# Nanobody variants against a clostridial Dabb family protein

The target is a Dabb family protein from Clostridia.

Target sequence: MVKHIILWKLKEEYNTDEVKNGIKEGLEGLMGNIPGLLEISVQTEKLESSTADVMLYSVFEDEAALRGYAVHPSHVEVANSKVRPFTESRYCMDFSE

Starting nanobody, numbered sequentially along the chain: QVQLVESGGGLVQPGGSLRLSCAASGFTGSILGMSWVRQAPGEGFEWVSSILEDGIVFDGDSAKGRFTTSRDDAKNTLYLQMSNLQPEDTGVYYCATATLIGRYDVPVSWGQGTQVTVSS

Folding the sequences together gives this model.
């Protein structure tokens, strides 16, 4: 299994519940539509000690499935419309277990 | 600028075959993969298949068992071999490509589409 974890910091003017909910609904809505996507969740609530604003946690069958997700038009549409316009920085960690 | 030109569509009888092509040019950045997407009359877009840069293919439900996706790396051309076509396969077939620009920018470019019509 491959895990795909992203931490985002939102642009200050877009650090709103509306933007966070759009990210969560858009990405979690991909479940069932992407081959090899096993789990997907977006965490938008954080403790004050957090330095990021939004986290993606996702699980794929293998690396090929993760790469397929990266190019899948449904995912790219969500990423380009709901995520990238509102984020300041992105850190990604992919690993297998 | 990425340019995508689809071809090979046409009118075919049920049970027939067509081979669609998508010629790709003008890339900036790395190509992560290419996809076929279709739109039936009056409906939304349906993902058909994707092929990664190393040739791994993912098929949507509509493609399994009937459609084969391949790519000719030397020509930067994506193919969709369709067989046993049925009227519900009627629609405009688009080529889409995902490229990596810079660190994390993944724009998708779309072609103009090629019409496939399956009718008696």
């Amino acid at each position: 299994m491959v895990k795909h974890i992203i931490l985002w910091k939102l642009k200050e003017e877009y650090n709103t519940d509306e933007v966070k909910n759009g990210i969560k609904e858009g990405l979690e809505g991909l479940m069932g539509n992407i081959p090899g996507l096993l789990e997907i969740s977006v965490q938008t609530e954080k403790l004050e000690s957090s330095t990021a604003d939004v986290m993606l946690y996702s699980v794929f069958e293998d690396e090929a499935a993760l790469r397929g997700y990266a190019v899948h038009p449904s995912h790219v549409e969500v990423a380009n419309s709901k995520v990238r316009p509102f984020t300041e920085s992105r850190y990604c960690m992919d690993f297998s277990e | 600028q990425v340019q995508l030109v689809e071809s090979g569509g046409g009118l075919v009888q049920p049970g027939g075959s067509l081979r669609l092509s998508c010629a790709a040019s003008g890339f900036t950045g790395s190509i992560l993969g290419m996809s076929w997407v279709r739109q039936a009359p009056g409906e939304g877009f349906e993902w058909v298949s994707s092929i990664l840069e190393d040739g791994i293919v993912f098929d949507g439900d509509s493609a399994k068992g009937r459609f084969t996706t391949s790519r000719d790396d030397a020509k930067n051309t994506l193919y969709l071999q369709m067989s046993n076509l049925q009227p519900e396969d009627t629609g405009v077939y688009y080529c889409a490509t995902a490229t990596l620009i810079g660190r994390y920018d993944v724009p998708v470019s779309w072609g103009q589409g090629t019409q496939v019509t399956v009718s008696s």

All structures here, and all gains, losses and neutral effects, are computed estimates rather than measurements.

## 1. P107→D

P107, in the binder's CDR3, only grazes target N80. The predicted binding call for P107→D is a large gain, and this variant becomes the running best.

D107 makes only slight contact with target V76 and N80, while binder W110 now packs against target P73. The aspartate's own contacts hardly explain the gain. Removing proline's backbone constraint may let the loop settle more favorably.

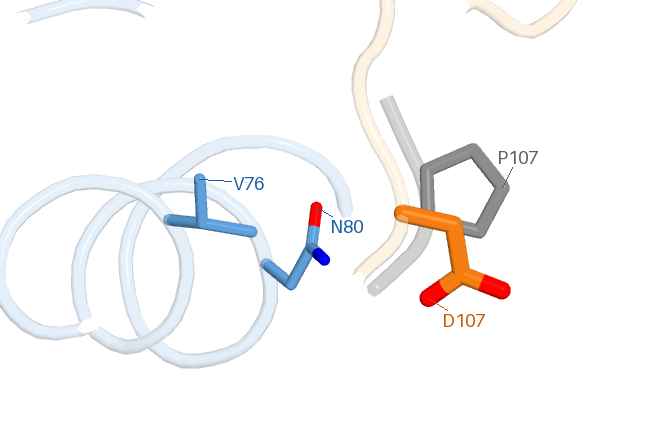
P107→D near target V76 and N80, with the old side chain gray, the new one orange and target residues blue. Each close-up shows one of several predicted models, with close polar atoms joined by dashes; the text goes by what most predictions agree on, which may be fewer bonds.

## 2. I56→N

I56 in CDR2 lightly touches target A64 and R67. For complex formation, the computed consequence of I56→N is a large loss, so isoleucine stays.

N56 brushes the same residues, and binder L52 adds a contact with target G68. These contacts do not account for the loss, although isoleucine may help support the shape of CDR2.

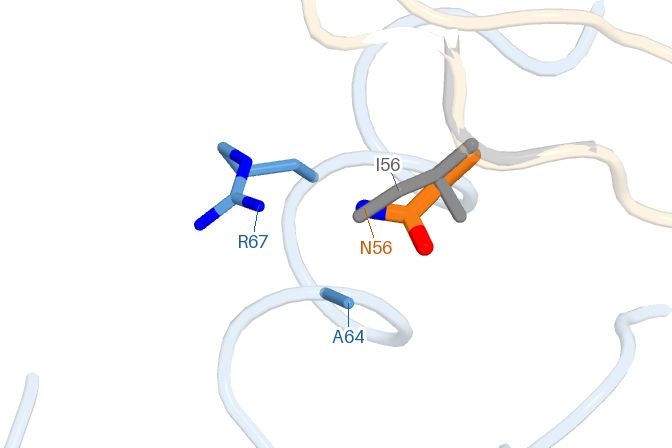
I56→N beside target A64 and R67.

## 3. D54→I

D54 in CDR2 forms a salt bridge with target R67. Think of D54→I as a downgrade to predicted binding, and the running best keeps D54.

I54 packs against the arginine but cannot pair with its positive charge. Nonpolar contact appears to be a poor substitute for the salt bridge.

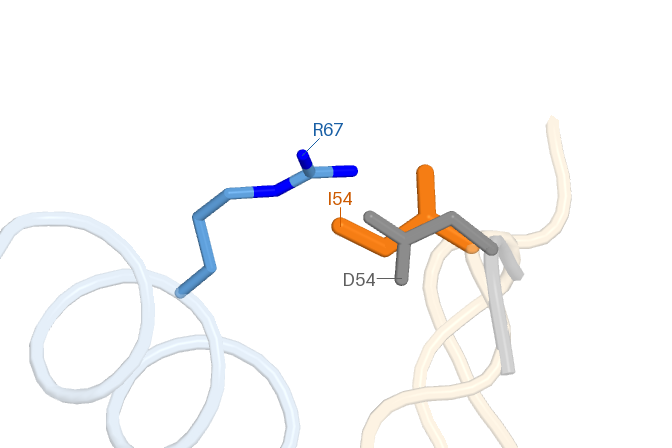
D54→I next to target R67.

## 4. V106→N

V106 in CDR3 packs against target V76 and hydrogen bonds through its backbone to target N80. Note that V106→N weakens predicted affinity for the target, so it is discarded.

N106 hydrogen bonds to the backbone of target A70, and its own backbone bonds to target R84 instead of N80. The packing on V76 disappears, as does that of binder L32 on target V71. The new polar contacts probably fail to repay the lost hydrophobic ones.

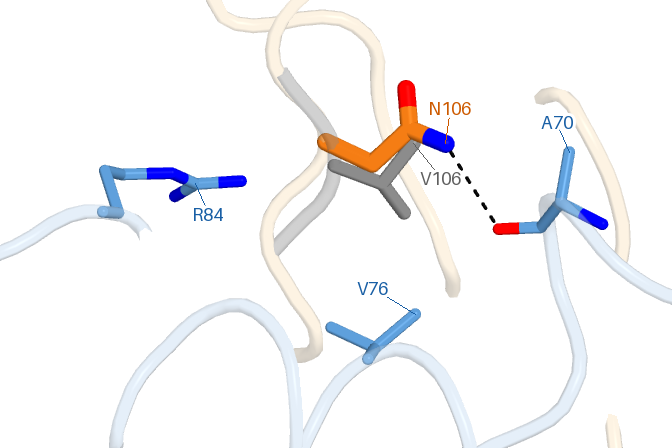
V106→N with target A70, V76 and R84.

## 5. D105→W

D105 in CDR3 lies against target R84 and forms a salt bridge with it. The modelled binding call for D105→W is a gain, and the change joins P107→D in the running best.

W105 packs against target V83 and R84, while binder D107 takes over the salt bridge and binder I56 packs against target A64. The broad indole ring suits both a valine and the long side chain of an arginine. The likely benefit is added packing with the charge pairing preserved by a nearby residue.

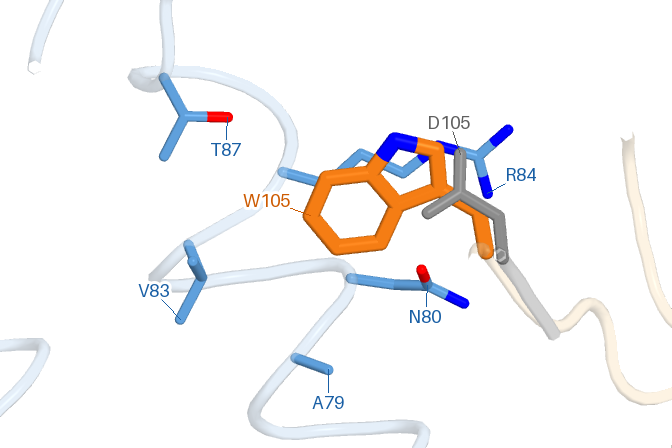
D105→W among target A79, N80, V83, R84 and T87.

## 6. S50→D + F58→Y

Both positions are in CDR2, where S50 grazes target V71 and P73, and F58 packs against target P35, A64, A65 and G68. The predicted consequence of S50→D + F58→Y for complex formation is a large loss, and neither change is kept.

The variant yields no reliable bound arrangement, so its contacts cannot be described. A charge beside nonpolar V71 and P73 could be costly, but this variant alone cannot separate the two changes.

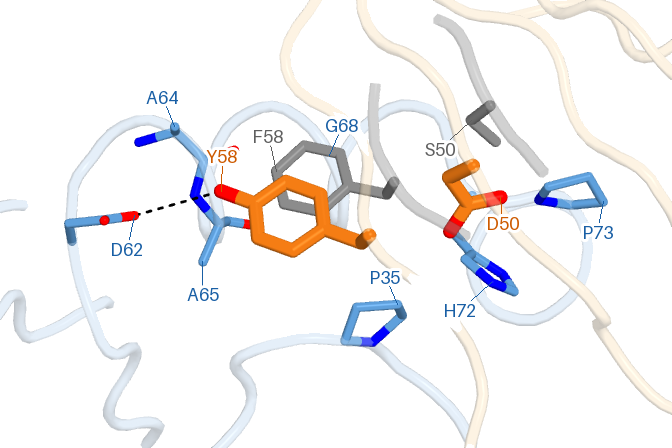
S50→D + F58→Y with target residues including P35, A64, A65, G68 and P73.

## 7. M34→E

M34 in CDR1 has no consistent contact with the target. Think of M34→E as neutral for predicted binding, leaving the running best unaltered.

E34 also makes no lasting contact, which probably explains why the added charge has so little effect. This says little about whether the nanobody's own fold tolerates the change.

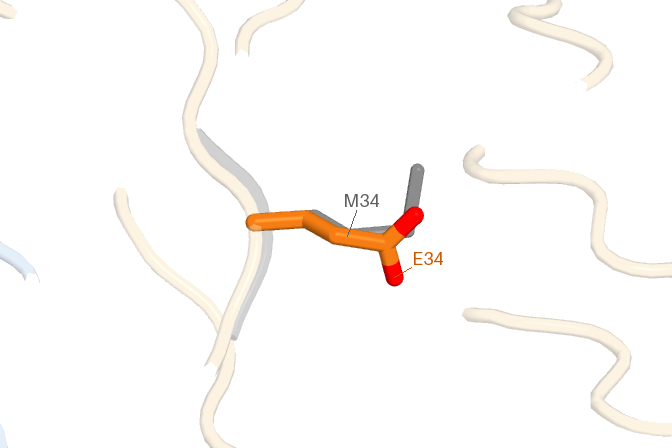
M34→E, with no target residue close enough to be drawn.

## 8. E53→Q

E53 in CDR2 only skims target R67 in the running best. Note that E53→Q leaves predicted affinity about as it is, and the change is not adopted.

Q53 skims R67 too, while binder I56 loses its packing on target A64. The charge at 53 seems dispensable, plausibly because binder D54 already pairs with the arginine.

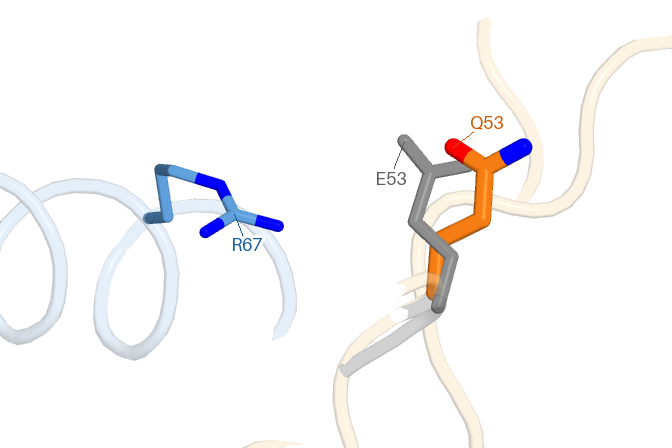
E53→Q near target R67.

## 9. F58→W

The ring of binder F58 rests on target P35, in a loop, and on the helical residues A64, A65 and G68. The computed binding call for F58→W is a large loss, so F58 remains.

W58 keeps the packing on P35, A64 and A65 and hydrogen bonds to the backbone of A64, but loses G68. Binder E53 also forms a salt bridge with target R67. Despite these polar additions, the larger ring probably fits less well on the shallow surface left by the alanines and glycine.

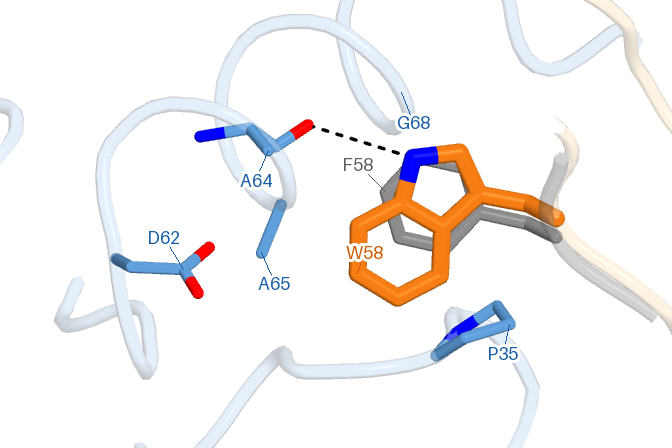
F58→W with target P35, D62, A64, A65 and G68.

## 10. S30→R + V108→L

S30 in CDR1 has no regular target contact, while V108 in CDR3 packs against target V76. For complex formation, the modelled consequence of S30→R + V108→L is a gain, and both changes enter the running best.

R30 makes no regular contact either, whereas L108 reaches target P73 as well as V76. Binder L32 loses its packing on target V71, and binder I56 loses its packing on target A64. Leucine's longer reach could contribute, but neither change is tested alone, so the credit cannot be assigned.

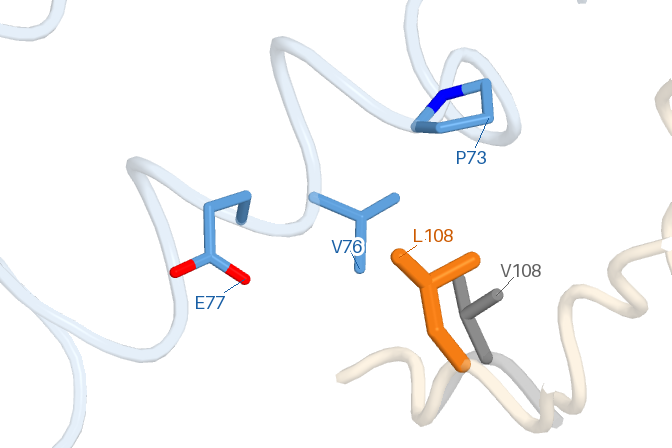
V108→L beside target P73, V76 and E77.

## 11. L52→S

L52 in CDR2 packs against target R67, G68 and V71. Think of L52→S as a large downgrade to predicted binding, so leucine is retained.

S52 has no persistent target contact. Binder F58 also loses target P35 and A65, and the salt bridge between binder D107 and target R84 disappears. These wider losses suggest that leucine's nonpolar bulk helps seat the whole nanobody against the helix.

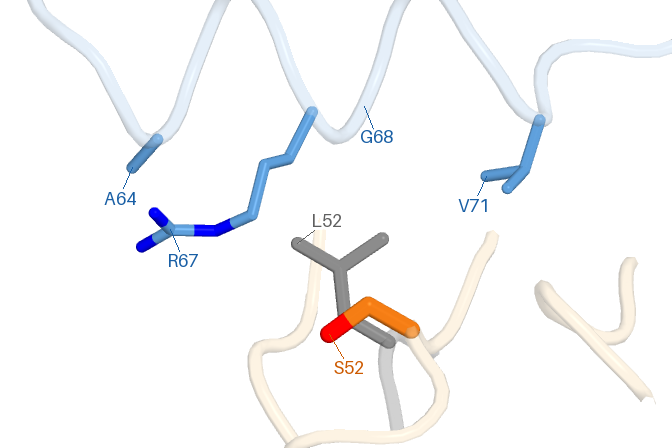
L52→S facing target A64, R67, G68 and V71.

## 12. L108→A

L108 in CDR3 packs against target P73 and V76. Note that L108→A leaves predicted affinity essentially unchanged, and the running best keeps leucine.

A108 only grazes V76, and binder W110 no longer packs against P73. These contacts therefore seem to contribute little, which cautions against attributing the gain in variant 10 to leucine's reach alone.

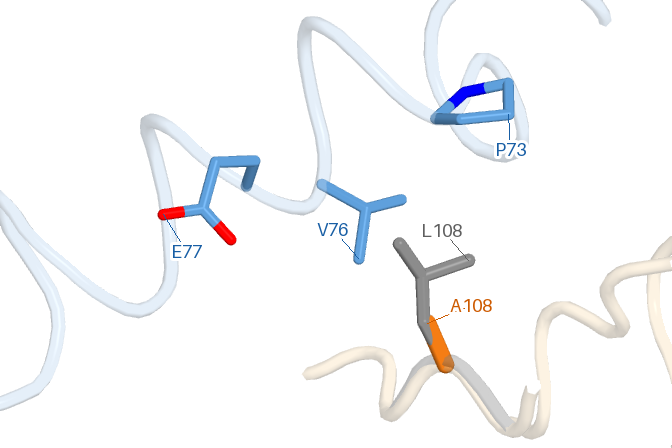
L108→A near target P73, V76 and E77.

## 13. D107→Q

D107 in CDR3 forms a salt bridge with target R84 in the running best. The predicted binding call for D107→Q is no appreciable change, and aspartate stays.

Q107 loses the bridge and just brushes target N80. A negative charge thus appears unnecessary here. This fits the idea that variant 1 benefits mainly from losing proline, and suggests that variant 5 owes more to tryptophan's packing than to the relocated bridge.

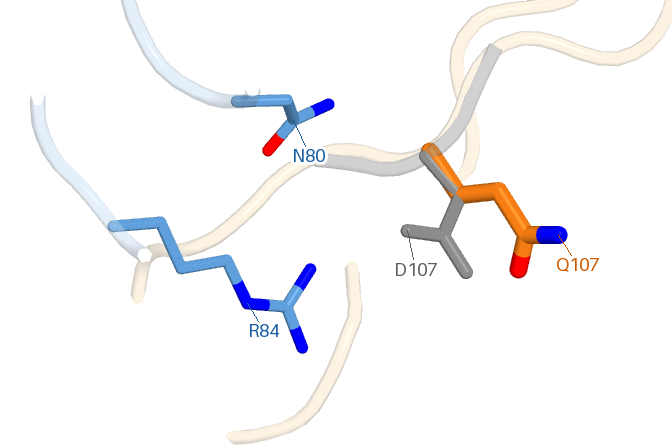
D107→Q with target N80 and R84.

## 14. L108→W

Binder L108 sits against the helical target residues P73 and V76. The computed consequence of L108→W for complex formation is a large loss, and the change is rejected.

W108 still packs against both, but binder W110 loses P73, and binder L52 loses target V71 while binder L32 regains it. Since alanine is tolerated here, excess bulk is the likely problem. The indole may push neighboring parts of the interface out of position.

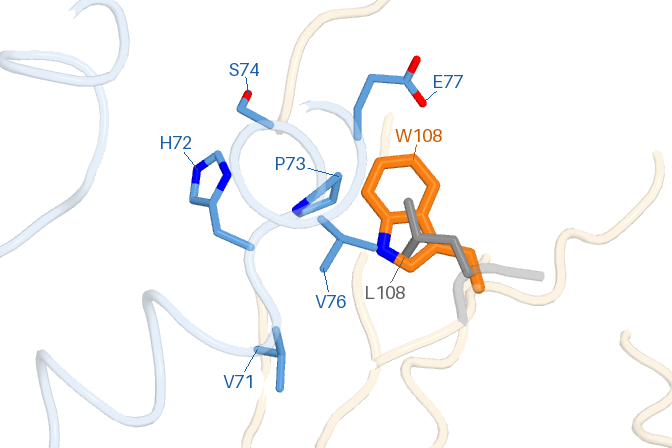
L108→W among target V71, H72, P73, S74, V76 and E77.

## 15. L52→N

Binder L52 covers target R67, G68 and V71 from CDR2. Think of L52→N as a large downgrade to modelled binding, so the running best again keeps leucine.

N52 retains only a glancing contact with R67, and binder F58 loses target A65. Asparagine is nearer to leucine in size than serine is, yet both fare badly. The position therefore seems to need hydrophobic character as well as volume.

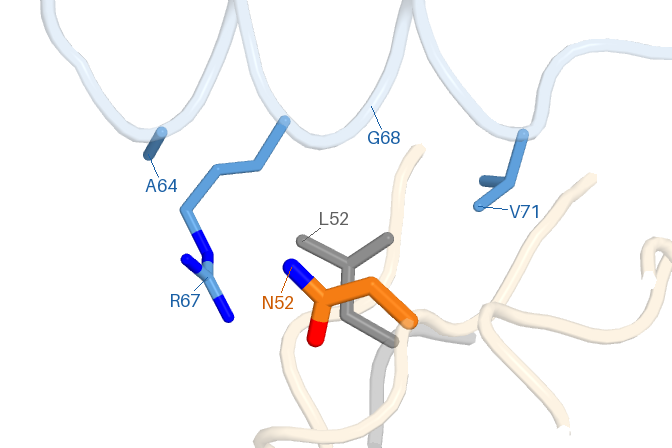
L52→N facing target A64, R67, G68 and V71.

## 16. D54→T + I56→F

In CDR2, D54 forms the salt bridge with target R67, while I56 lightly touches target A64 and R67. Note that D54→T + I56→F greatly weakens predicted affinity, and neither change is carried forward.

T54 makes no consistent target contact, while F56 packs against A64. Losing the bridge probably contributes, as in variant 3, but the phenylalanine's share of the outcome cannot be separated.

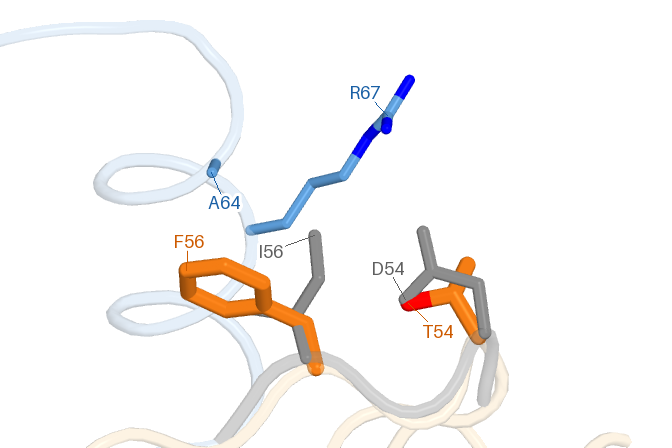
D54→T + I56→F beside target A64 and R67.

## 17. F58→Y

F58 in CDR2 packs against target P35, A64, A65 and G68. The expected binding call for F58→Y is no real change, and phenylalanine is kept.

Y58 packs against P35, A64 and G68 and hydrogen bonds to the backbones of A64 and A65. A six-membered ring appears to preserve the fit, with the hydrogen bonds bringing no net benefit. This points to S50→D, alone or in combination, as the problem in variant 6, although the running best has since changed.

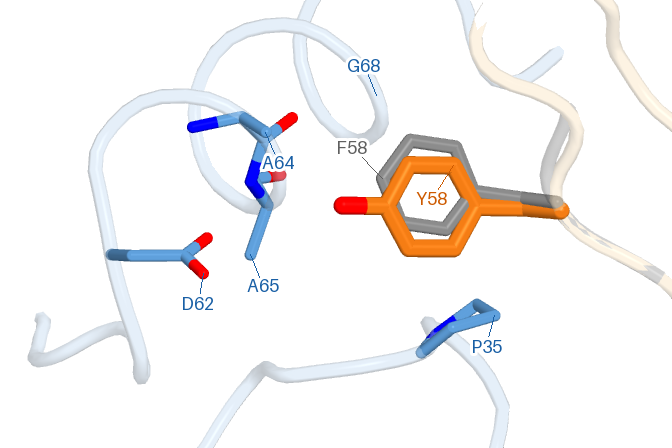
F58→Y with target P35, D62, A64, A65 and G68.

## The best design and what the target favors

The overall best is variant 10, which carries S30→R + D105→W + P107→D + V108→L. Its predicted binding is far better than that of the starting nanobody, and its interface is modelled with confidence.

Final sequence: QVQLVESGGGLVQPGGSLRLSCAASGFTGRILGMSWVRQAPGEGFEWVSSILEDGIVFDGDSAKGRFTTSRDDAKNTLYLQMSNLQPEDTGVYYCATATLIGRYWVDLSWGQGTQVTVSS

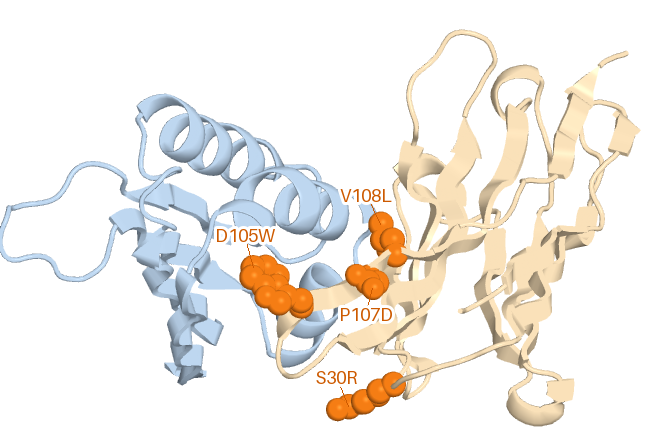
The final complex, with the target pale blue, the binder pale orange and side chains that differ from the start shown as orange spheres.

The predictions favor nonpolar coverage of the target's helical surface, supported by a charge pair. In the binder's CDR2, they favor leucine at 52 against target R67, G68 and V71, aspartate at 54 to pair with target R67, and phenylalanine or tyrosine at 58 over target P35, A64 and G68. Isoleucine at 56 is preferred to asparagine despite its sparse contacts.

In CDR3, they favor tryptophan at 105 against target V83 and R84, and valine at 106 against target V76. Position 107 takes aspartate or glutamine, while 108 takes leucine or alanine. Binder S35, V37, W47 and W110 pack around target P73, A98 meets target V71, and Y104 meets target R90, although no variant tests these positions.

The predictions disfavor polar replacements at binder positions 52, 56 and 106, loss of the charge at 54, proline at 107, tryptophan at 58 or 108, and probably aspartate at 50. New hydrogen bonds do not make up for disturbed packing in these models.